# Fitting a nanobody to a tail terminator

How does a binder grip a surface with so few large side chains to hold? Our target is a tail terminator from a marine sediment metagenome, and the site is rich in glycine, alanine and proline. It offers exposed backbone, a small hydrophobic stretch of helix and an acidic side chain, each with different chemical demands.

Here is the target: MSTLNGEVADPVGVIVAHLLSLSDLEAKVDKRIYGGALPPGSANFDSAVVIRLAGGLPDLYQEVITYPRFELRCYGLTDEKAGEIYWLVYRLLNGKLNIIANDGLIKSIWINSGGTTLYDNTVNRPFHLGFLQAIMQTEKLSA

And here is the starting nanobody: EVQLVESGGGLVQAGGSLRLSCVASGITFSLYYMAWYRQPPGNERDWVATIYGKDTFYADSVKGRFTVSRDNAKNTLYLQMNSLEPEDTATYYCWDDYRAIWGQGTLVTVSS

Modelled complex:
Amino acid sequence: MSTLNGEVADPVGVIVAHLLSLSDLEAKVDKRIYGGALPPGSANFDSAVVIRLAGGLPDLYQEVITYPRFELRCYGLTDEKAGEIYWLVYRLLNGKLNIIANDGLIKSIWINSGGTTLYDNTVNRPFHLGFLQAIMQTEKLSA
Amino acid sequence: EVQLVESGGGLVQAGGSLRLSCVASGITFSLYYMAWYRQPPGNERDWVATIYGKDTFYADSVKGRFTVSRDNAKNTLYLQMNSLEPEDTATYYCWDDYRAIWGQGTLVTVSS
Repeated sequence: MSTLNGEVADPVGVIVAHLLSLSDLEAKVDKRIYGGALPPGSANFDSAVVIRLAGGLPDLYQEVITYPRFELRCYGLTDEKAGEIYWLVYRLLNGKLNIIANDGLIKSIWINSGGTTLYDNTVNRPFHLGFLQAIMQTEKLSA
Repeated sequence: EVQLVESGGGLVQAGGSLRLSCVASGITFSLYYMAWYRQPPGNERDWVATIYGKDTFYADSVKGRFTVSRDNAKNTLYLQMNSLEPEDTATYYCWDDYRAIWGQGTLVTVSS
């Protein structure tokens, strides 16, 4: 069910836009917060955050509200730095309510599994992997 | 139906410049990357440049000569190509990661 230009909010885009607004996170990863995947050519970084949809979307025929689940990857130069970024994201997102970003509304969001450190051979960086669960408004907010 | 339409290709002598445009018929989001790729005759499609927000990334073969930019108000992605070399001859494609779609391509021929 793709509604590319319609009234449906982009769940990943809402989370990414919100994270980009947070100065504590900007201090650690600058603007390197990406939806879906690391952009081609972006491998020369100290740290980055990637958010991608990992299921959880409900039946679109009925719902004013969706329940998306997201994969969170927090990259660093070392396992320890990746973990620091993960726990910062945890502190900034876990249990938060009524976040408005990118014309969308996150009613609530939480991190529902804590962190395995893995290694991404395509960029030669460790990352801390976690998962987000959100309750979100299906349609974009009116201006 | 969302489409990407590249334009600006053509024949140019080595050392010359071209500016490619890619116009999206729907909304593009600066929160997702867009990219230029190129396919030299008889070869695979190669990554050229990426833009994400204000960050830009370039393949080593084009660094310093090519500049990618976007105008979100016009839903347009640009590639400024300077100091062109015969090796830059290719069909250039625009990629929109938000929709995972390609443009139709625009041919660039650089004569020696």

All the structures and outcomes are model predictions, so experiments might tell a different story. Numbering is sequential along each chain, with no antibody scheme. Each mutant is made from the best design so far, which we call the parent sequence.

## Asp55 to tyrosine, Phe57 to valine

We begin in CDR2, with tyrosine in place of Asp55, which has no steady contact, and valine in place of Phe57, which rests on target Gly41 and Ser42. Relative to the parent sequence, the predicted interaction is far weaker. No reliable pose emerges, and the parent stays. Valine may be too short to cover that loop, though either change could be responsible.

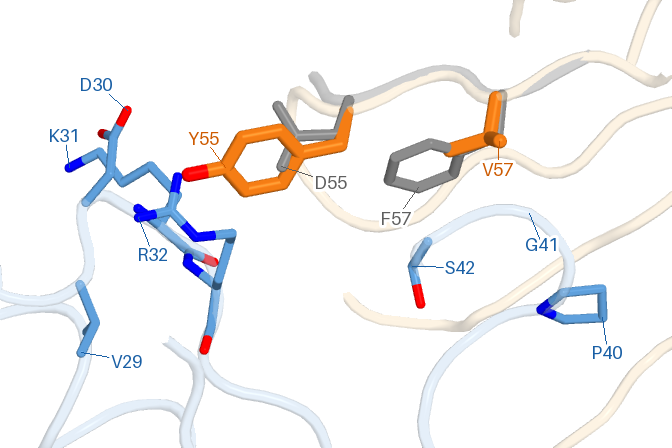
Valine for Phe57 and tyrosine for Asp55, overlaid on the parent's pose near target Lys31, Gly41 and Ser42, with old side chains gray, new ones orange and target residues blue. Here and below, any dashes link polar atoms that lie close in one sampled model; the description keeps to bonds found in a majority of the models.

## Tyr33 to glutamine, Tyr52 to leucine

Next comes glutamine in place of CDR1's Tyr33, which lies against target Pro39 and Pro40, with leucine in place of Tyr52. That tyrosine touches target Tyr34 and Pro39 and hydrogen-bonds to the backbone of Ile33. When we model the pair, the complex is greatly destabilized, with no trustworthy pose, so we discard it. Aromatic rings pack well on proline, and losing two probably costs too much.

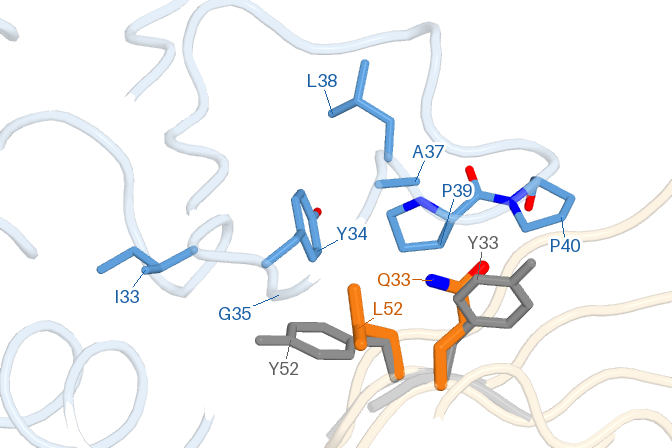
Glutamine for Tyr33 and leucine for Tyr52, overlaid on the parent's pose by target Tyr34, Pro39 and Pro40.

## Leu31 to phenylalanine

Now we put phenylalanine in place of Leu31, a CDR1 residue touching Gly13 and Ala17 on the target's helix. Under this change, predicted binding is better, and the mutant becomes the parent. The ring reaches target Val16, Ala17, Leu20 and Asn102, while its backbone hydrogen-bonds to that of target Gly35. The larger side chain seems to cover the hydrophobic patch more fully.

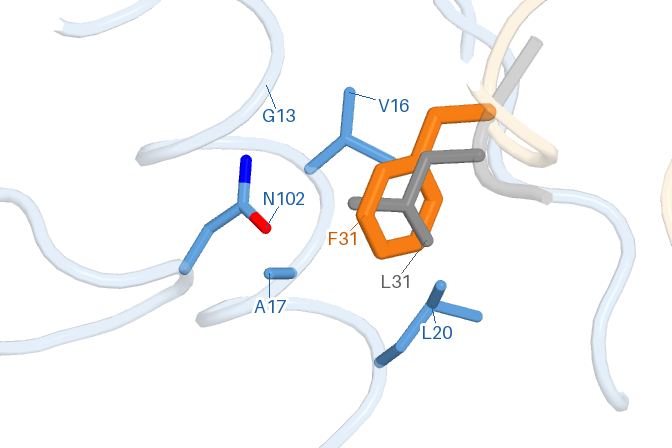
Phenylalanine for Leu31, beside target Val16, Ala17, Leu20 and Asn102.

## Phe31 to aspartate, Asp97 to tyrosine

Here we have aspartate in place of that helix-facing Phe31, and tyrosine in place of CDR3's Asp97, which grazes target Gly35 through Ala37. Where these changes are made, predicted affinity falls steeply. The model cannot place the mutant with confidence, and we drop it. A carboxylate against valine and leucine is a plausible cause, although the tyrosine may contribute.

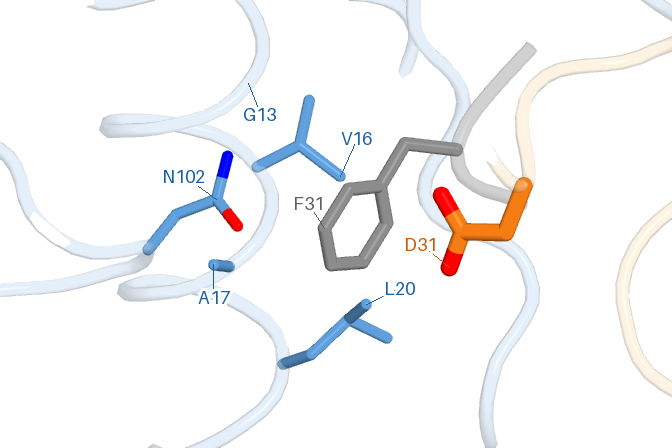
Aspartate for Phe31, overlaid on the parent's pose by target Val16, Ala17 and Leu20.

## Tyr32 to leucine, Tyr33 to glutamate, Asp97 to leucine

This mutant has leucine in place of Tyr32, glutamate in place of the proline-facing Tyr33, and leucine in place of the lightly engaged Asp97. Tyr32 hydrogen-bonds to target Asp10 and touches Val12 and Gly35. Once all three are made, the predicted interaction is badly undermined, leaving no credible pose. We keep the parent. Two rings and a hydrogen-bonding group go at once, so we cannot divide the blame.

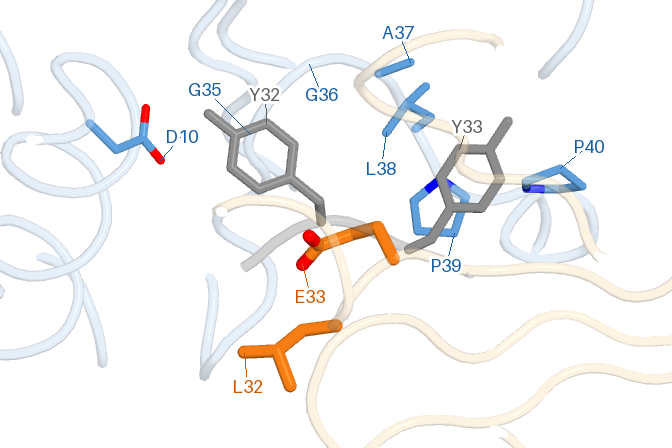
Leucine for Tyr32 and glutamate for Tyr33, overlaid on the parent's pose near target Asp10, Pro39 and Pro40.

## Phe29 to serine

Consider serine in place of Phe29, a CDR1 residue that only brushes target Asp10. In the prediction, this seems to hurt binding severely; no convincing pose is found, and the parent stands. The contacts don't explain it. Perhaps the ring supports the shape of CDR1.

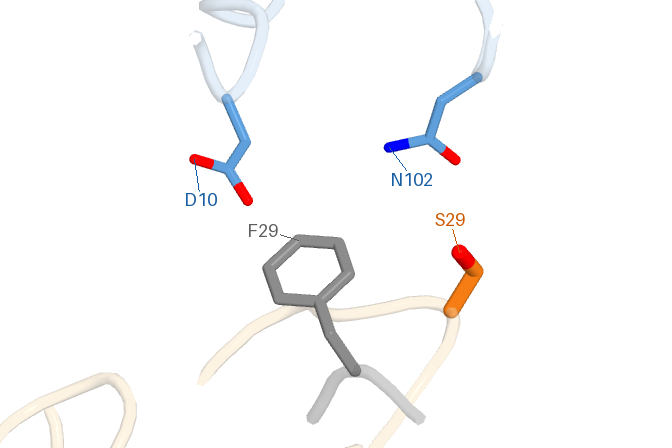
Serine for Phe29, overlaid on the parent's pose near target Asp10 and Asn102.

## Ser30 to arginine, Phe31 to leucine, Tyr98 to arginine

We now put arginine in place of Ser30, which has no steady contact, leucine in place of Phe31 on the helix, and arginine in place of CDR3's Tyr98, now only grazing target Asp10. Relative to the parent sequence, the computed interaction is much weaker, and we reject the mutant. Arg98 forms a salt bridge with Asp10, but sits near target Lys140, while Arg30 approaches target Lys31. The binder's Leu31 touches only target Ala17. Lost packing and repulsion probably outweigh the bridge.

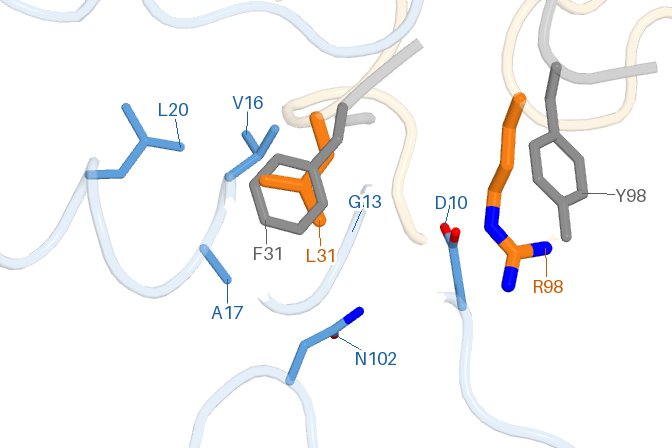
Leucine for Phe31 and arginine for Tyr98, with target Asp10, Val16, Ala17 and Leu20.

## Ser30 to arginine, Tyr98 to lysine

From the same parent, we take arginine in place of the uninvolved Ser30 and lysine in place of Tyr98, beside target Asp10. When these are modeled, the complex is stabilized, and we carry both forward. Lys98 makes a salt bridge with Asp10, and Arg30 hydrogen-bonds to target Asn102. Either may help. Arg30 also appears in the previous mutant, so it is evidently tolerable in the right company.

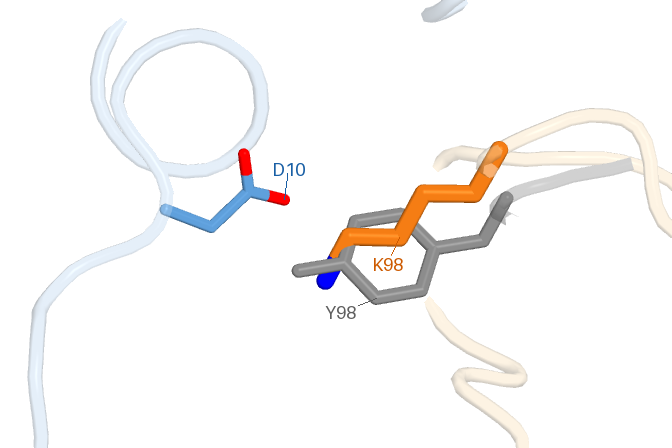
Lysine for Tyr98, beside target Asp10.

## Asp97 to glutamine

Next is glutamine in place of Asp97, which now touches target Gly36 and hydrogen-bonds to the backbone of Ala37. Under this change, predicted binding is worse, so the parent remains. Glutamine bonds to the backbone of target Gly35 instead. The binder's Tyr32 loses target Gly36, and Tyr33 loses Ala37 and Leu38, which suggests that the neighboring packing is disturbed.

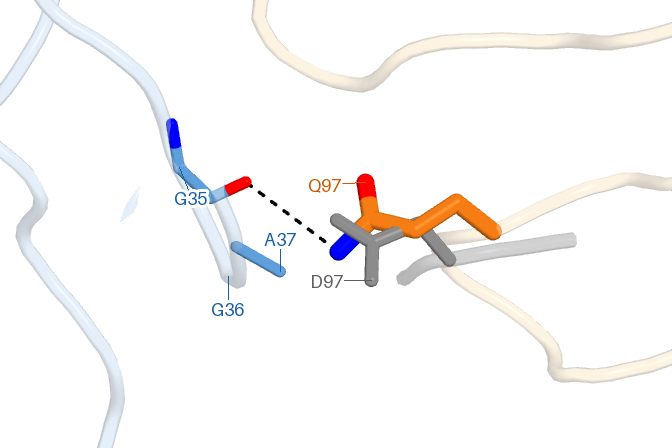
Glutamine for Asp97, against target Gly35, Gly36 and Ala37.

## Tyr33 to asparagine

What about asparagine in place of Tyr33, which spans target Ala37 through Pro40? Where this change is made, predicted affinity drops sharply, and with no dependable pose we set it aside. This time the position is isolated. A short amide probably cannot replace a broad ring on the prolines.

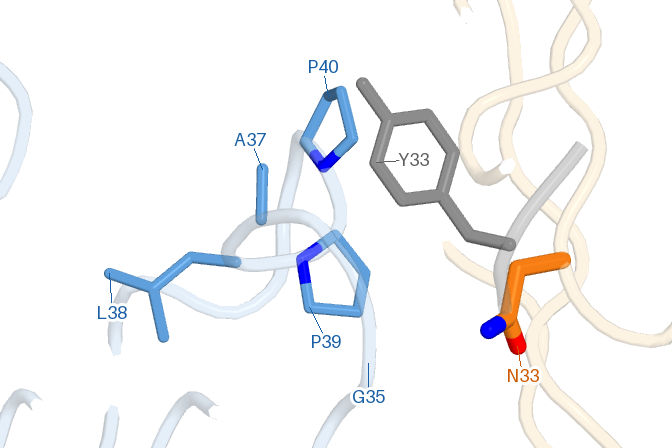
Asparagine for Tyr33, overlaid on the parent's pose along target Ala37 through Pro40.

## Tyr32 to arginine, Thr50 to serine, Tyr52 to tryptophan

Here we put arginine in place of Tyr32, serine in place of CDR2's Thr50, and tryptophan in place of Tyr52. The old residues hydrogen-bond, respectively, to target Asp10 and the backbones of Pro40 and Ile33, and all three add packing. Once these changes are made, the predicted interaction is severely undermined, with no reliable pose. The parent stays. Keeping a ring or hydroxyl may not suffice when the shape changes, but no single cause is isolated.

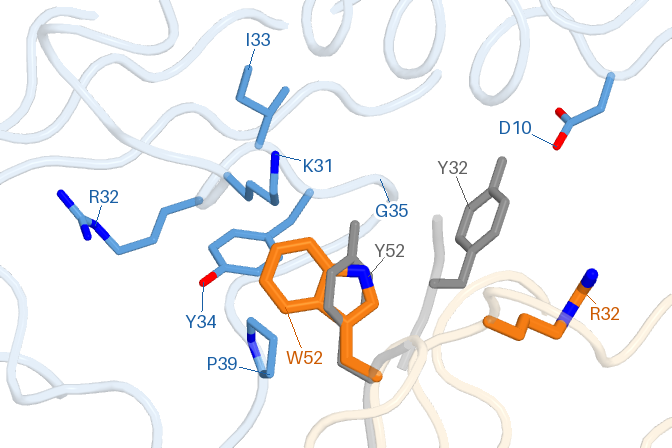
Arginine for Tyr32 and tryptophan for Tyr52, overlaid on the parent's pose near target Asp10, Ile33 and Tyr34.

## Phe31 to aspartate, Tyr52 to isoleucine

This mutant combines aspartate in place of Phe31, on the target's helix, with isoleucine in place of Tyr52, by its Ile33 and Tyr34. The pair seems to hurt predicted binding greatly. No pose is trustworthy, and we discard it. Stripping rings from two separate patches is the likely reason.

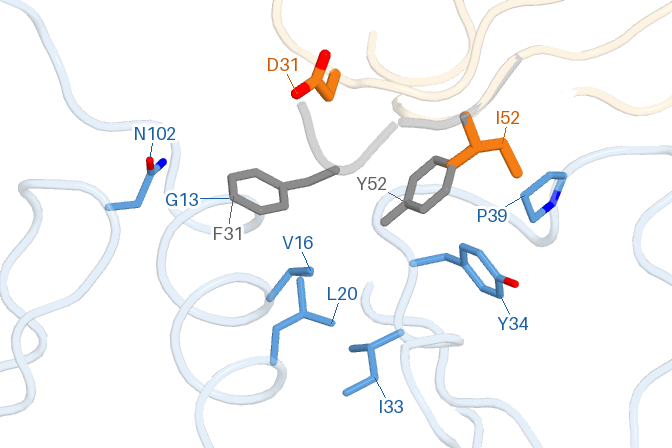
Aspartate for Phe31 and isoleucine for Tyr52, overlaid on the parent's pose by target Val16, Leu20 and Tyr34.

## Phe57 to threonine

Now take threonine in place of Phe57, which covers target Gly41 and Ser42. Relative to the parent sequence, the modeled interaction is far weaker, with no credible pose, so we keep phenylalanine. Like valine earlier, threonine is short and branched, and probably cannot lie across this loop.

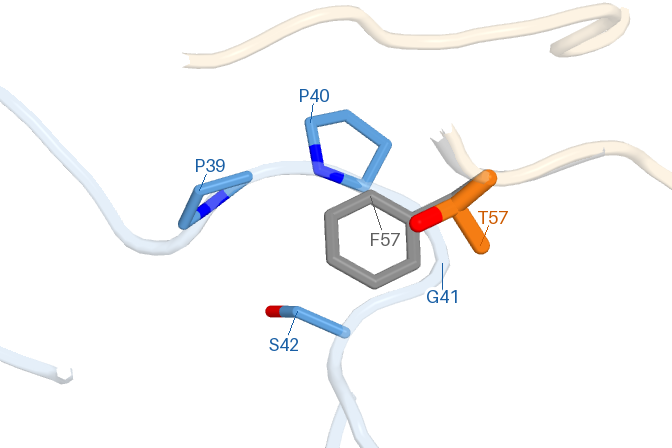
Threonine for Phe57, overlaid on the parent's pose beside target Pro39 through Ser42.

## Thr28 to isoleucine, Phe29 to tyrosine, Asp97 to glutamine

We put isoleucine in place of Thr28 and tyrosine in place of Phe29, CDR1 positions now without steady contacts, along with glutamine in place of Asp97, at target Gly36 and Ala37. When the three are modeled, the complex is stabilized, giving us a new parent. Tyr29 rests against target Asp10, Gln97 touches Gly36, and Ile28 makes no lasting contact. Since glutamine alone fares worse, the gain probably comes from the CDR1 changes or from the combination.

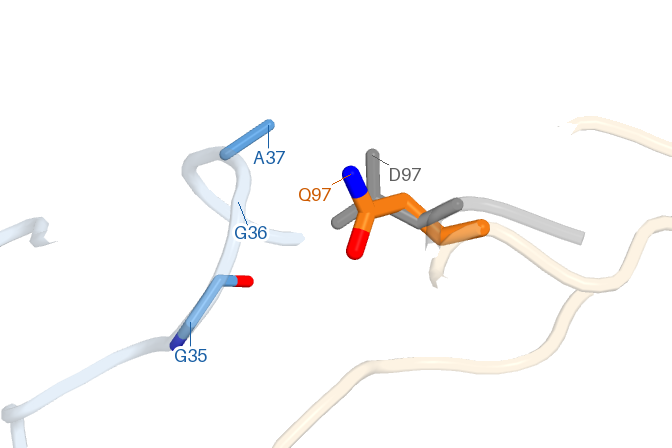
Glutamine for Asp97, with target Gly35, Gly36 and Ala37.

## Tyr52 to isoleucine

Next we have isoleucine in place of Tyr52, which touches target Tyr34 and Pro39 and bonds to the backbone of Ile33. Under this change, predicted binding is far worse, and no convincing pose appears. We retain tyrosine. Hydrophobicity alone seems insufficient; the ring, the hydroxyl or both may be needed.

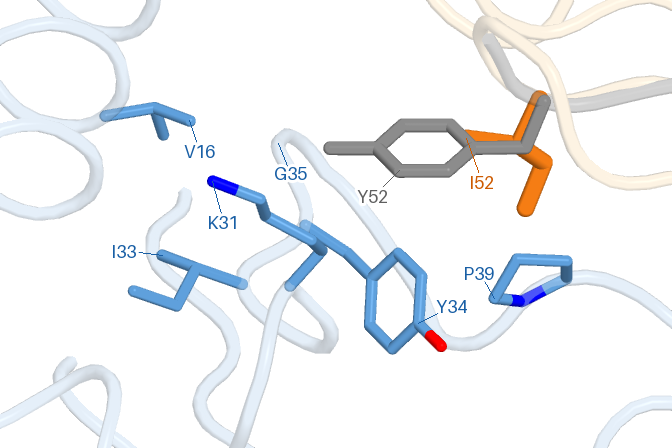
Isoleucine for Tyr52, overlaid on the parent's pose near target Ile33, Tyr34 and Pro39.

## Gln97 to threonine

Consider threonine in place of Gln97, which leans on target Gly36. Where this change is made, predicted affinity slips, and glutamine stays. Threonine still touches Gly36, and the binder's Tyr33 regains target Ala37, so the contacts don't account for the loss.

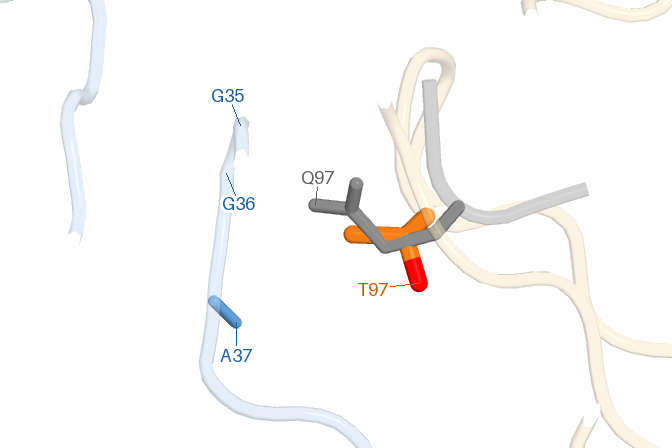
Threonine for Gln97, beside target Gly35, Gly36 and Ala37.

## What this target wants

The best design overall carries Ile28, Tyr29, Arg30, Phe31, Gln97 and Lys98. It has a confidently modeled interface and is predicted to bind far better than the start.

Its sequence is: EVQLVESGGGLVQAGGSLRLSCVASGIIYRFYYMAWYRQPPGNERDWVATIYGKDTFYADSVKGRFTVSRDNAKNTLYLQMNSLEPEDTATYYCWDQKRAIWGQGTLVTVSS

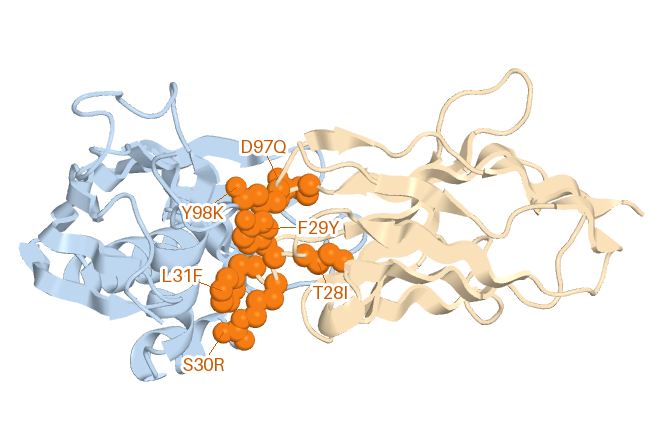
The final complex, with the target pale blue, the binder pale orange and side chains that differ from the start as orange spheres.

The predictions favor aromatic rings spread across this surface. The binder's Phe31 covers the hydrophobic helix, Tyr33 and Phe57 cover the proline-rich loop, and Tyr52 adds packing and a bond to the target's backbone. Single changes support all four, and they favor a ring at 29 too. Tyr32, Thr50 and framework Trp47 also line the interface, though none is tested alone.

Arg30 and Lys98 help as a pair, but their polar contacts are not among the final interface's steady ones, so the case for positive charge is less firm. Position 97 depends on context, with glutamine favored over threonine in the final setting. Above all, the predictions argue against trading the rings for small, polar or aliphatic side chains, and they suggest caution with acid on the hydrophobic helix or positive charge near the target's lysines.